# Side-chain swaps in a nanobody against a methyltransferase

The target is methylated-DNA--protein-cysteine methyltransferase from Alcaligenaceae.

Target sequence: MTASATPLRLRVVDTPLGPMRLQAEGGALTGAWFLDQADCPPMPPDTVASADPLLDRAALELAEYFAARRREFSLPMAPRGTPFQRRVWDALRDIPFGNLESYGALSTRCAQPAAVRAVAQAVGRNPISIFIPCHRIIGSNSALTGFGGGLHRKQALLALEGHTYVTASPDAKRVKQDSGQGTLW

Starting nanobody, numbered sequentially along the chain: QVQLQESGGGLVQPGGSLRLSCTASESISDFFFVGWYRQISGKERELVARILSDLDVEDYSDSVKGRFTITRDNTKNTVYLQMNSLKRGDTAVYYCNAFRIRGSSTSNIWGQGTQVTVSS

Computed backbone of the complex, before any changes:
């Protein structure tokens, strides 16, 4: 039995919403978490912070996103998960900046219209926050629902993208806006 | 609770200029963003310009780039919108907006609005 693992490459970057861990393996980003996110992995003791061109680019693109200079990420991403989870995460990547989508609509796009609860769980397990835009998924009647990084961050990310929520609670509803960036119909 | 008060709206001819002010009841230096939206009659509010405060960068809608300039004075807790080369399509109620995050607590705060009318 052989265990062959590409060494994890990690970087903690500051963002306006708090520090984030960025993670790469091989030639792709495999993780992005706010440090206080429940599913953020523990720091491995052998990780060495060093120059890394992929993590340099990820940090730059993230900073450009928060500066409203970037609406699409150009990084290779390889989130680890089941084939079902990866299908859901690929579908999330198709939701443009400034757009929102319901869990039901996402389930239909994933060819799983009867499995909305399983799709929602896969959305919640997104290992690459922001770069895979799970914050753009909302509940019925535009309910804010949940976000692994906390609803205060989901509210802020959606506000950056042109959508107003008055509170950061699960049942909060979107205030209707015409931002010129597209809205759910 | 933070309050925002807009001023400086009015009636102006096409090609004219106006300067809007928004004064906050508290410091604006630590807001996630602060800026201006507008609501054209019969339409939803839309972004005009904002300052992303942690980054101190300006974000403009395409329709106002090159004509409007947003600035702030943290010592006066005030954000300004200089509006030049005004067009009839700029007629709207202009709202000041600020989004604050402190730990896990958020506030999304709106002023009551000021009318800008561009008419010959």
């Amino acid at each position: 039995m052989t265990a062959s693992a590409t060494p994890l490459r990690l970087r903690v970057v500051d963002t306006p919403l708090g520090p984030m861990r960025l993670q790469a393996e091989g030639g792709a980003l495999t993780g992005a978490w706010f440090l206080d996110q429940a599913d953020c992995p523990p720091m491995p003791p052998d990780t060495v912070a060093s120059a890394d061109p992929l993590l340099d680019r990820a940090a730059l693109e993230l900073a450009e996103y928060f500066a409203a200079r970037r609406r699409e990420f150009s990084l290779p991403m390889a989130p680890r998960g089941t084939p079902f989870q990866r299908r859901v995460w690929d579908a999330l990547r198709d939701i443009p900046f400034g757009n929102l989508e319901s869990y039901g609509a996402l389930s239909t796009r994933c060819a799983q219209p009867a499995a909305v609860r399983a799709v929602a769980q896969a959305v919640g397990r997104n290992p690459i926050s922001i770069f895979i835009p799970c914050h753009r998924i909302i509940g019925s009647n535009s309910a804010l629902t949940g976000f692994g990084g906390g609803l205060h961050r989901k509210q802020a990310l959606l506000a950056l993208e042109g959508h107003t929520y008055v509170t950061a609670s699960p049942d909060a509803k979107r205030v209707k806006q015409d931002s010129g960036q597209g809205t759910l119909w | 609770q933070v309050q925002l008060q807009e001023s400086g709206g009015g009636l102006v001819q096409p090609g004219g200029s106006l300067r809007l002010s928004c004064t906050a009841s508290e410091s604006i230096s630590d807001f996630f963003f602060v800026g201006w939206y507008r609501q054209i009659s019969g339409k939803e509010r839309e972004l005009v310009a904002r300052i992303l405060s942690d980054l101190d960068v300006e974000d403009y809608s395409d329709s106002v780039k090159g004509r409007f300039t947003i600035t702030r004075d943290n010592t006066k807790n005030t954000v300004y919108l200089q509006m030049n080369s005004l067009k009839r399509g700029d007629t709207a109620v202009y709202y000041c907006n600020a989004f604050r995050i402190r730990g896990s607590s958020t506030s999304n705060i709106w002023g009551q609005g000021t009318q800008v009318t561009v008419s010959s």

Every structure and outcome here is a computed prediction, and none has been measured at the bench.

## Mutant 1: D59V

Checked in silico, D59V looks like a large downgrade. The binder's Asp59, in CDR2, rests against Ala68 in a target loop. With valine there, the complex can no longer be modeled with confidence, so there are no new contacts to inspect. A hydrophobic side chain might seem a natural neighbor for alanine, but the result suggests that aspartate's charge or shape matters here. The starting design remains the incumbent, the best so far.

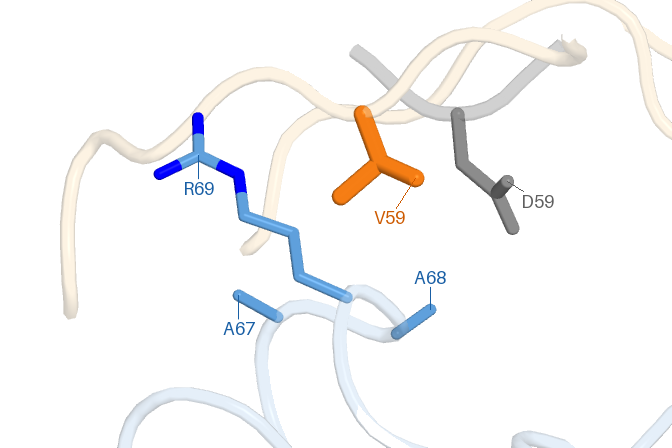
D59V beside target Ala67, Ala68 and Arg69, with the old side chain gray, the new one orange and the target's residues blue. Throughout, dashed lines are the polar contacts of just the one model drawn; a bond that most other predictions lack is treated as absent in the text.

## Mutant 2: L52I

Computationally, the binder carrying L52I binds about as well as the incumbent. In CDR2, Leu52 touches the target's helical Ala67, and isoleucine does the same. The two side chains match in size and hydrophobicity, and moving the branch point seems to matter little. The swap is not kept.

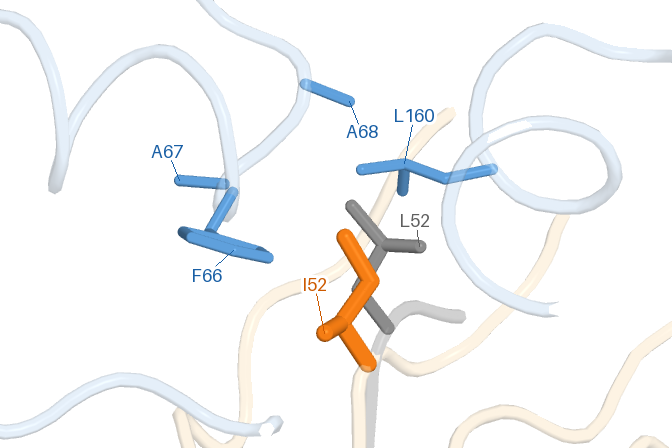
L52I with target Phe66, Ala67, Ala68 and Leu160.

## Mutant 3: V57S

When V57S is modeled, the complex is stabilized. Val57, also in CDR2, offers only a nonpolar contact to the target's Ala67. Serine keeps that contact and adds hydrogen bonds to the Ala67 backbone and to the target's Arg69. A small hydroxyl-bearing residue probably suits this spot because it can reach polar groups where the target's helix gives way to a loop.

The neighbors adjust too. The binder's Asp54 gains contact with Phe66 and its Ile101 with Ala156, while its Leu55 leaves Pro16 and Phe66 and its Glu58 loses a backbone hydrogen bond to Arg69. This mutant becomes the incumbent.

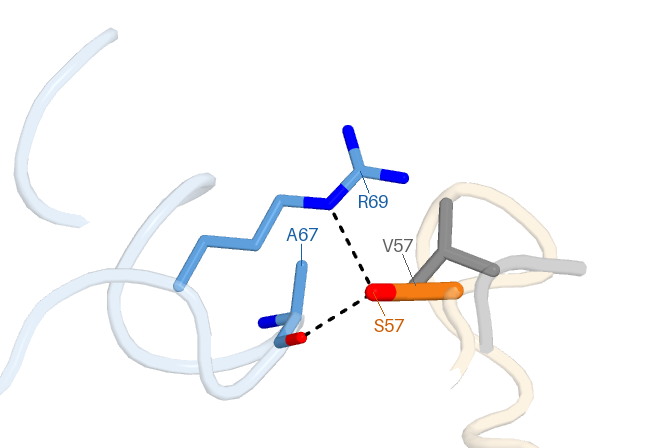
V57S with target Ala67 and Arg69.

## Mutant 4: S29L and S104K

With S29L and S104K engineered in, the target is predicted to find the binder a tighter partner. Position 29, in CDR1, has no lasting contact with the target as either serine or leucine. Position 104, in CDR3, lies against the target's helical His152 as both serine and lysine. Lysine's longer chain could offer that ring more surface, but the contacts do not explain the gain, and neither swap is tested alone. Both pass into the new incumbent.

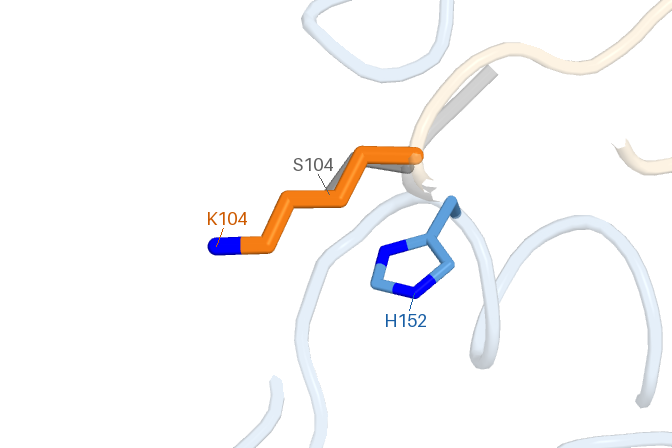
S104K with target His152.

## Mutant 5: S57T

With S57T, the modeled binder holds the target less firmly. Threonine still touches the target's Ala67, but serine's hydrogen bonds to the Ala67 backbone and Arg69 disappear, as does the contact between binder Asp54 and target Phe66. Having a hydroxyl is apparently not enough. Threonine, like the original valine, branches at its first side-chain carbon, and the extra methyl may keep the hydroxyl from pointing where it is needed. Ser57 stays.

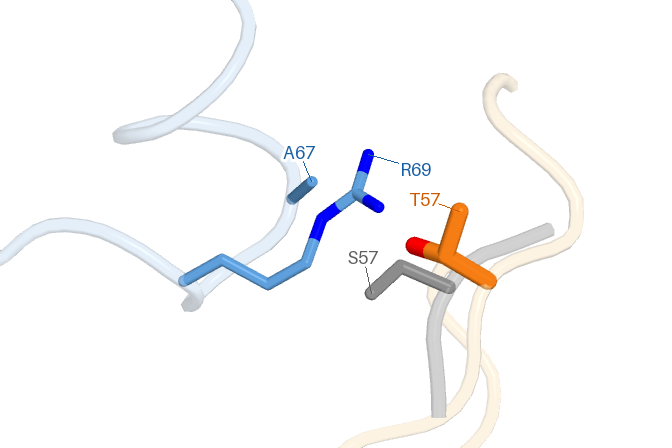
S57T with target Ala67 and Arg69.

## Mutant 6: R50I

Following R50I, the binder is expected to bind much more weakly. Arg50, in CDR2, lies against the target's Leu160 and hydrogen-bonds to the backbone of Ala159 and Leu160. Arginine is well suited to the end of a helix, where backbone carbonyls lack their usual partners. Isoleucine is shorter and has no side-chain donor, which probably explains why the mutant has no reliable predicted placement on the target. Arg50 is retained.

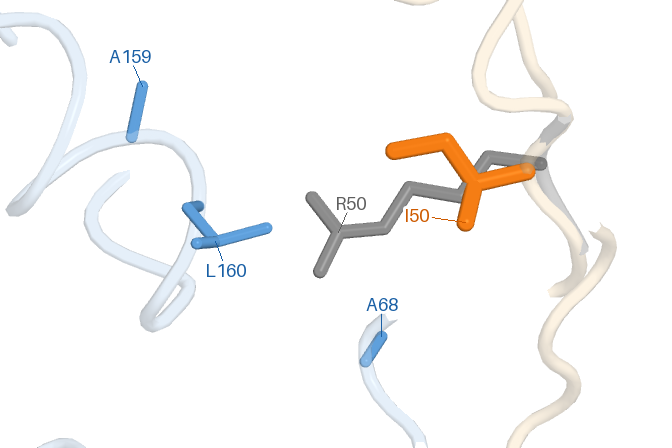
R50I laid onto the earlier design's pose, with target Ala68, Ala159 and Leu160.

## Mutant 7: R50F and T106M

An in silico check of R50F with T106M points to a large downgrade. In the incumbent, Arg50 bonds to the target's backbone at Ala159 and Leu160, while Thr106 in CDR3 touches His152 and hydrogen-bonds to Gln155. Neither phenylalanine nor methionine is equipped to replace those bonds, and the mutant's binding mode is left uncertain. Given R50I, losing arginine could be enough to explain the result, so the cost of T106M is unknown. Both swaps are dropped.

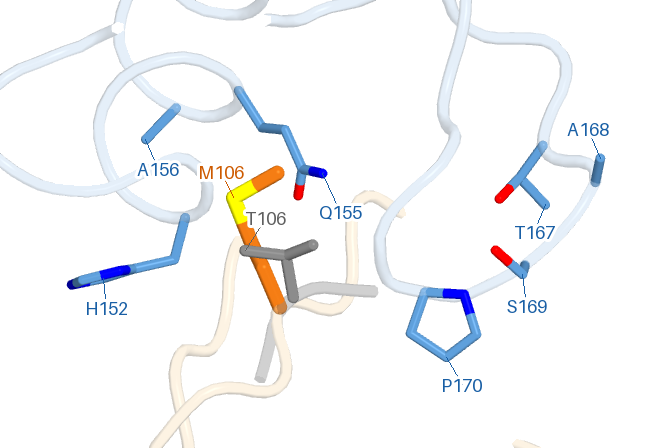
T106M with target residues including His152, Gln155 and Ala156.

## Mutant 8: L52V and I101M

In the computation, the binder carrying L52V and I101M compares very unfavorably with the incumbent. Leu52 now sits against the target's Ala68, whereas the shorter valine touches Ala67. In CDR3, Ile101 only grazes the target's Leu17 and Ala156, while methionine settles against Leu17 and His152. The binder's Asp54 also loses Phe66.

Valine may underfill its space, or flexible methionine may fit poorly despite its reach. The contacts do not account for so large a drop or show which swap causes it. Neither is kept.

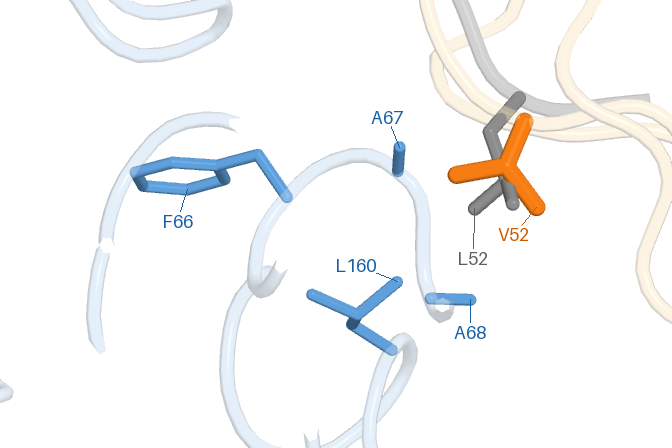
L52V with target Phe66, Ala67, Ala68 and Leu160.

## Mutant 9: F32R and L52V

Modeling F32R with L52V leaves the complex greatly destabilized. Phe32, in CDR1, occupies a hydrophobic patch formed by the target's Pro16, Leu17, Phe66, Ala156 and Leu160, and Leu52 touches Ala68. The mutant yields no trustworthy arrangement of the two proteins. Putting arginine's charge among nonpolar side chains is a plausible cause, but L52V also appears in the previous mutant and may share responsibility. The incumbent stands.

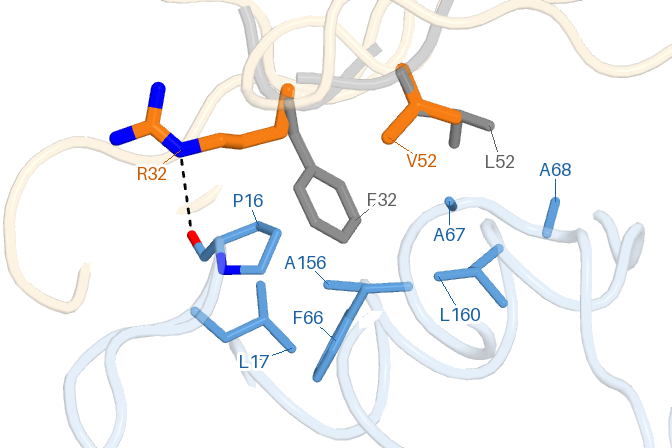
F32R and L52V with target Pro16, Leu17, Phe66, Ala67, Ala68, Ala156 and Leu160.

## Mutant 10: L52I and L55Y

If L52I and L55Y are introduced together, the target is expected to find the binder a tighter partner. Ile52 touches both Ala67 and Ala68 of the target, where leucine touches only Ala68. Nearby in CDR2, Leu55 reaches only Ala67, but tyrosine spreads across Pro16, Ala63, Phe66 and Ala67. The binder's Ile101 also gains contact with Leu17, while its Asp54 loses Phe66.

A broad aromatic ring plausibly suits this surface of small alanines beside proline and phenylalanine. L52I makes little difference in mutant 2, which hints that tyrosine matters more, but that test uses an earlier background and L55Y is never tried alone. The pair becomes the new incumbent.

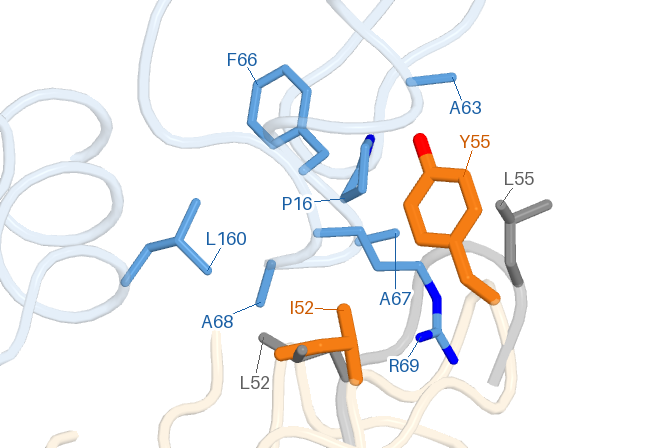
L52I and L55Y with target residues including Pro16, Ala63, Phe66, Ala67 and Ala68.

## Mutant 11: F99W

With F99W, the binder is predicted to hold the target far less firmly. Phe99, in CDR3, nestles against Gln155, Ala156 and Ala159 on a target helix and Tyr165 on a strand. Tryptophan keeps Gln155 and Ala159 but loses Ala156 and Tyr165, and the binder's Ile101 comes away from Leu17. The larger ring seems unable to sit as phenylalanine does, so it ends up touching less of the target. Phe99 stays.

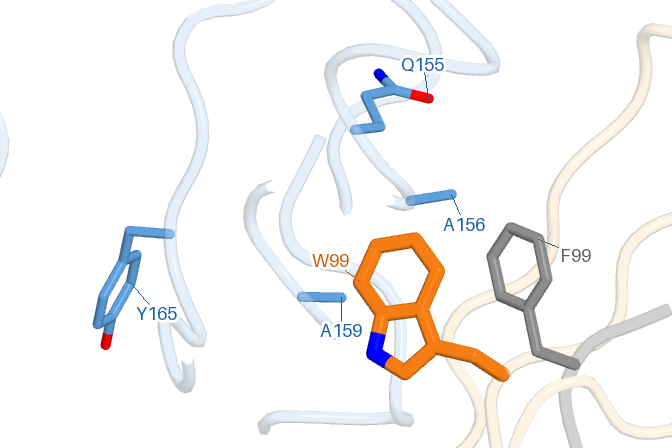
F99W with target Gln155, Ala156, Ala159 and Tyr165.

## Mutant 12: Y55K

After Y55K, computed binding is weaker. Of the target residues that Tyr55 covers, lysine retains Ala67 and gives up Pro16, Ala63 and Phe66. A slender, charged chain is probably a poor substitute for a flat ring on this nonpolar surface. This single swap supports the idea that tyrosine contributes in its own right, and Tyr55 is kept.

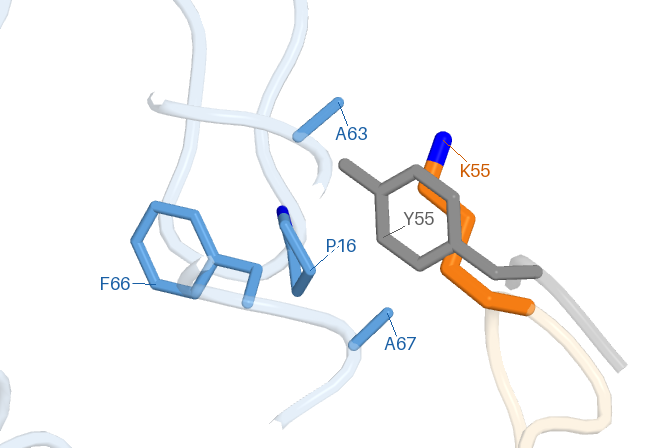
Y55K with target Pro16, Ala63, Phe66 and Ala67.

## Mutant 13: I52M and F99W

Checked in silico, I52M with F99W looks like a downgrade. Met52 preserves isoleucine's contacts with the target's Ala67 and Ala68 and extends to Leu160. Trp99 again loses Ala156 and Tyr165. The drop is smaller than with F99W alone on the same incumbent, so methionine's reach may partly compensate. Whether it would help alongside Phe99 is untested, and neither swap is carried forward.

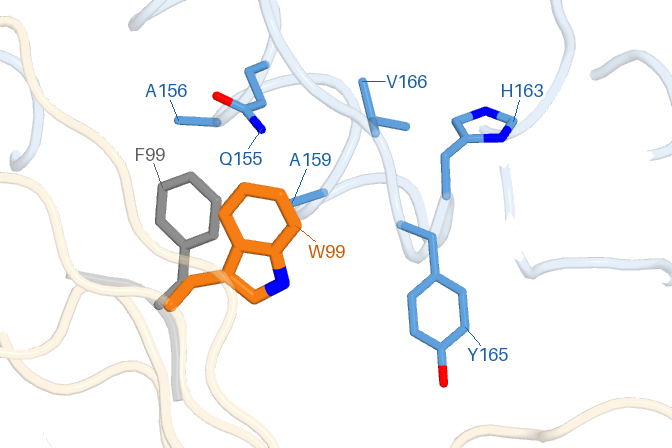
F99W with target residues including Gln155, Ala156, Ala159 and Tyr165.

## Mutant 14: D59L

Computationally, the binder carrying D59L binds far less favorably than the incumbent. Leucine touches the target's Ala68 just as aspartate does, yet the binder's Arg50 loses its nonpolar contact with Leu160 and its Ile101 loses Leu17. Both hydrophobic replacements at position 59 thus fare badly. Aspartate may help position its neighbors or complement the target's nearby Arg69, although no salt bridge is seen and the cause remains uncertain. Asp59 stays.

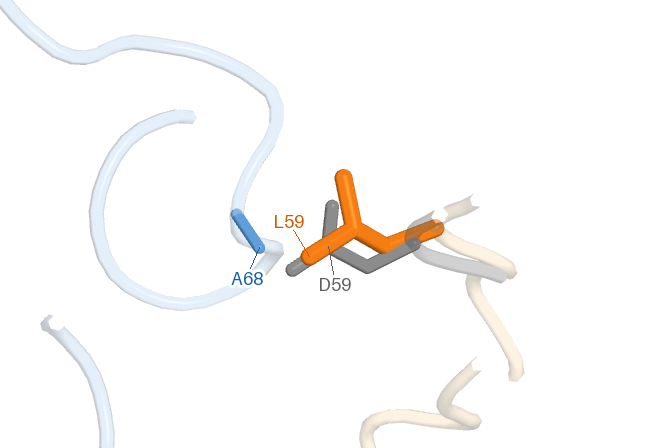
D59L with target Ala68.

## Mutant 15: F32I

When F32I is modeled, the complex is strongly destabilized. In this incumbent, Phe32 contacts the target's Pro16, Phe66, Ala156 and Leu160, whereas isoleucine merely brushes Pro16 and Leu17. The binder's Phe33 picks up Leu160, but its Ile101 loses Leu17. Since isoleucine is also hydrophobic, the patch appears to need the size and flat shape of the ring as well. The swap is discarded.

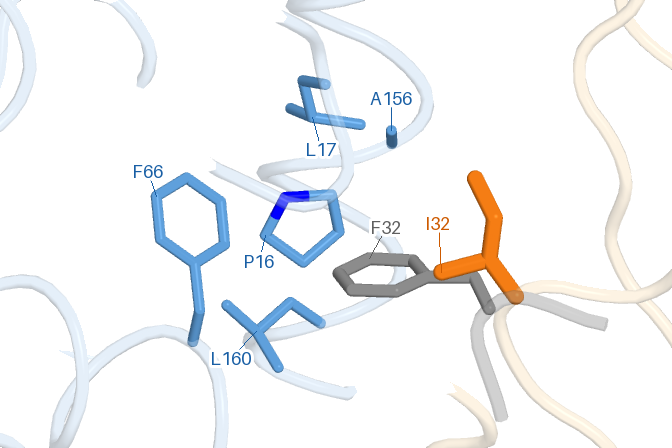
F32I with target Pro16, Leu17, Phe66, Ala156 and Leu160.

## The final design and what the target wants

The best design is mutant 10, which carries S29L, L52I, L55Y, V57S and S104K. Its interface is modeled with confidence, and it is predicted to bind far better than the starting nanobody.

Final sequence: QVQLQESGGGLVQPGGSLRLSCTASESILDFFFVGWYRQISGKERELVARIISDYDSEDYSDSVKGRFTITRDNTKNTVYLQMNSLKRGDTAVYYCNAFRIRGKSTSNIWGQGTQVTVSS

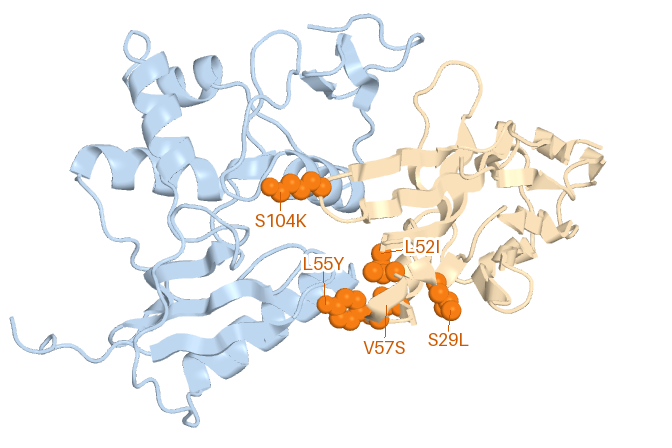
The whole final complex, with the target pale blue, the binder pale orange and the side chains that differ from the start as orange spheres.

The predictions favor aromatic rings sized to the target's nonpolar surfaces. The binder's Phe32 fills the patch among Pro16, Phe66, Ala156 and Leu160, its Tyr55 covers the surface from Pro16 to Ala67, and its Phe99 fits between the Gln155 to Ala159 stretch of helix and Tyr165. Binder position 52 accepts leucine or isoleucine beside the target's Ala67 and Ala68.

Around those rings, the predictions favor particular polar residues on the binder: Arg50 to bond with the backbone of Ala159 and Leu160, small Ser57 to bond with the backbone of Ala67, and Asp59 beside Ala68. Lys104 and Thr106 meet the target's His152, with Thr106 also bonding to Gln155, though their individual contributions are unresolved.

The modeled results argue against hydrophobic replacements at binder positions 50 and 59, valine or threonine at 57, lysine at 55, tryptophan at 99 and giving up the ring at 32. Valine at 52 is suspect too, but it is only tested alongside other swaps.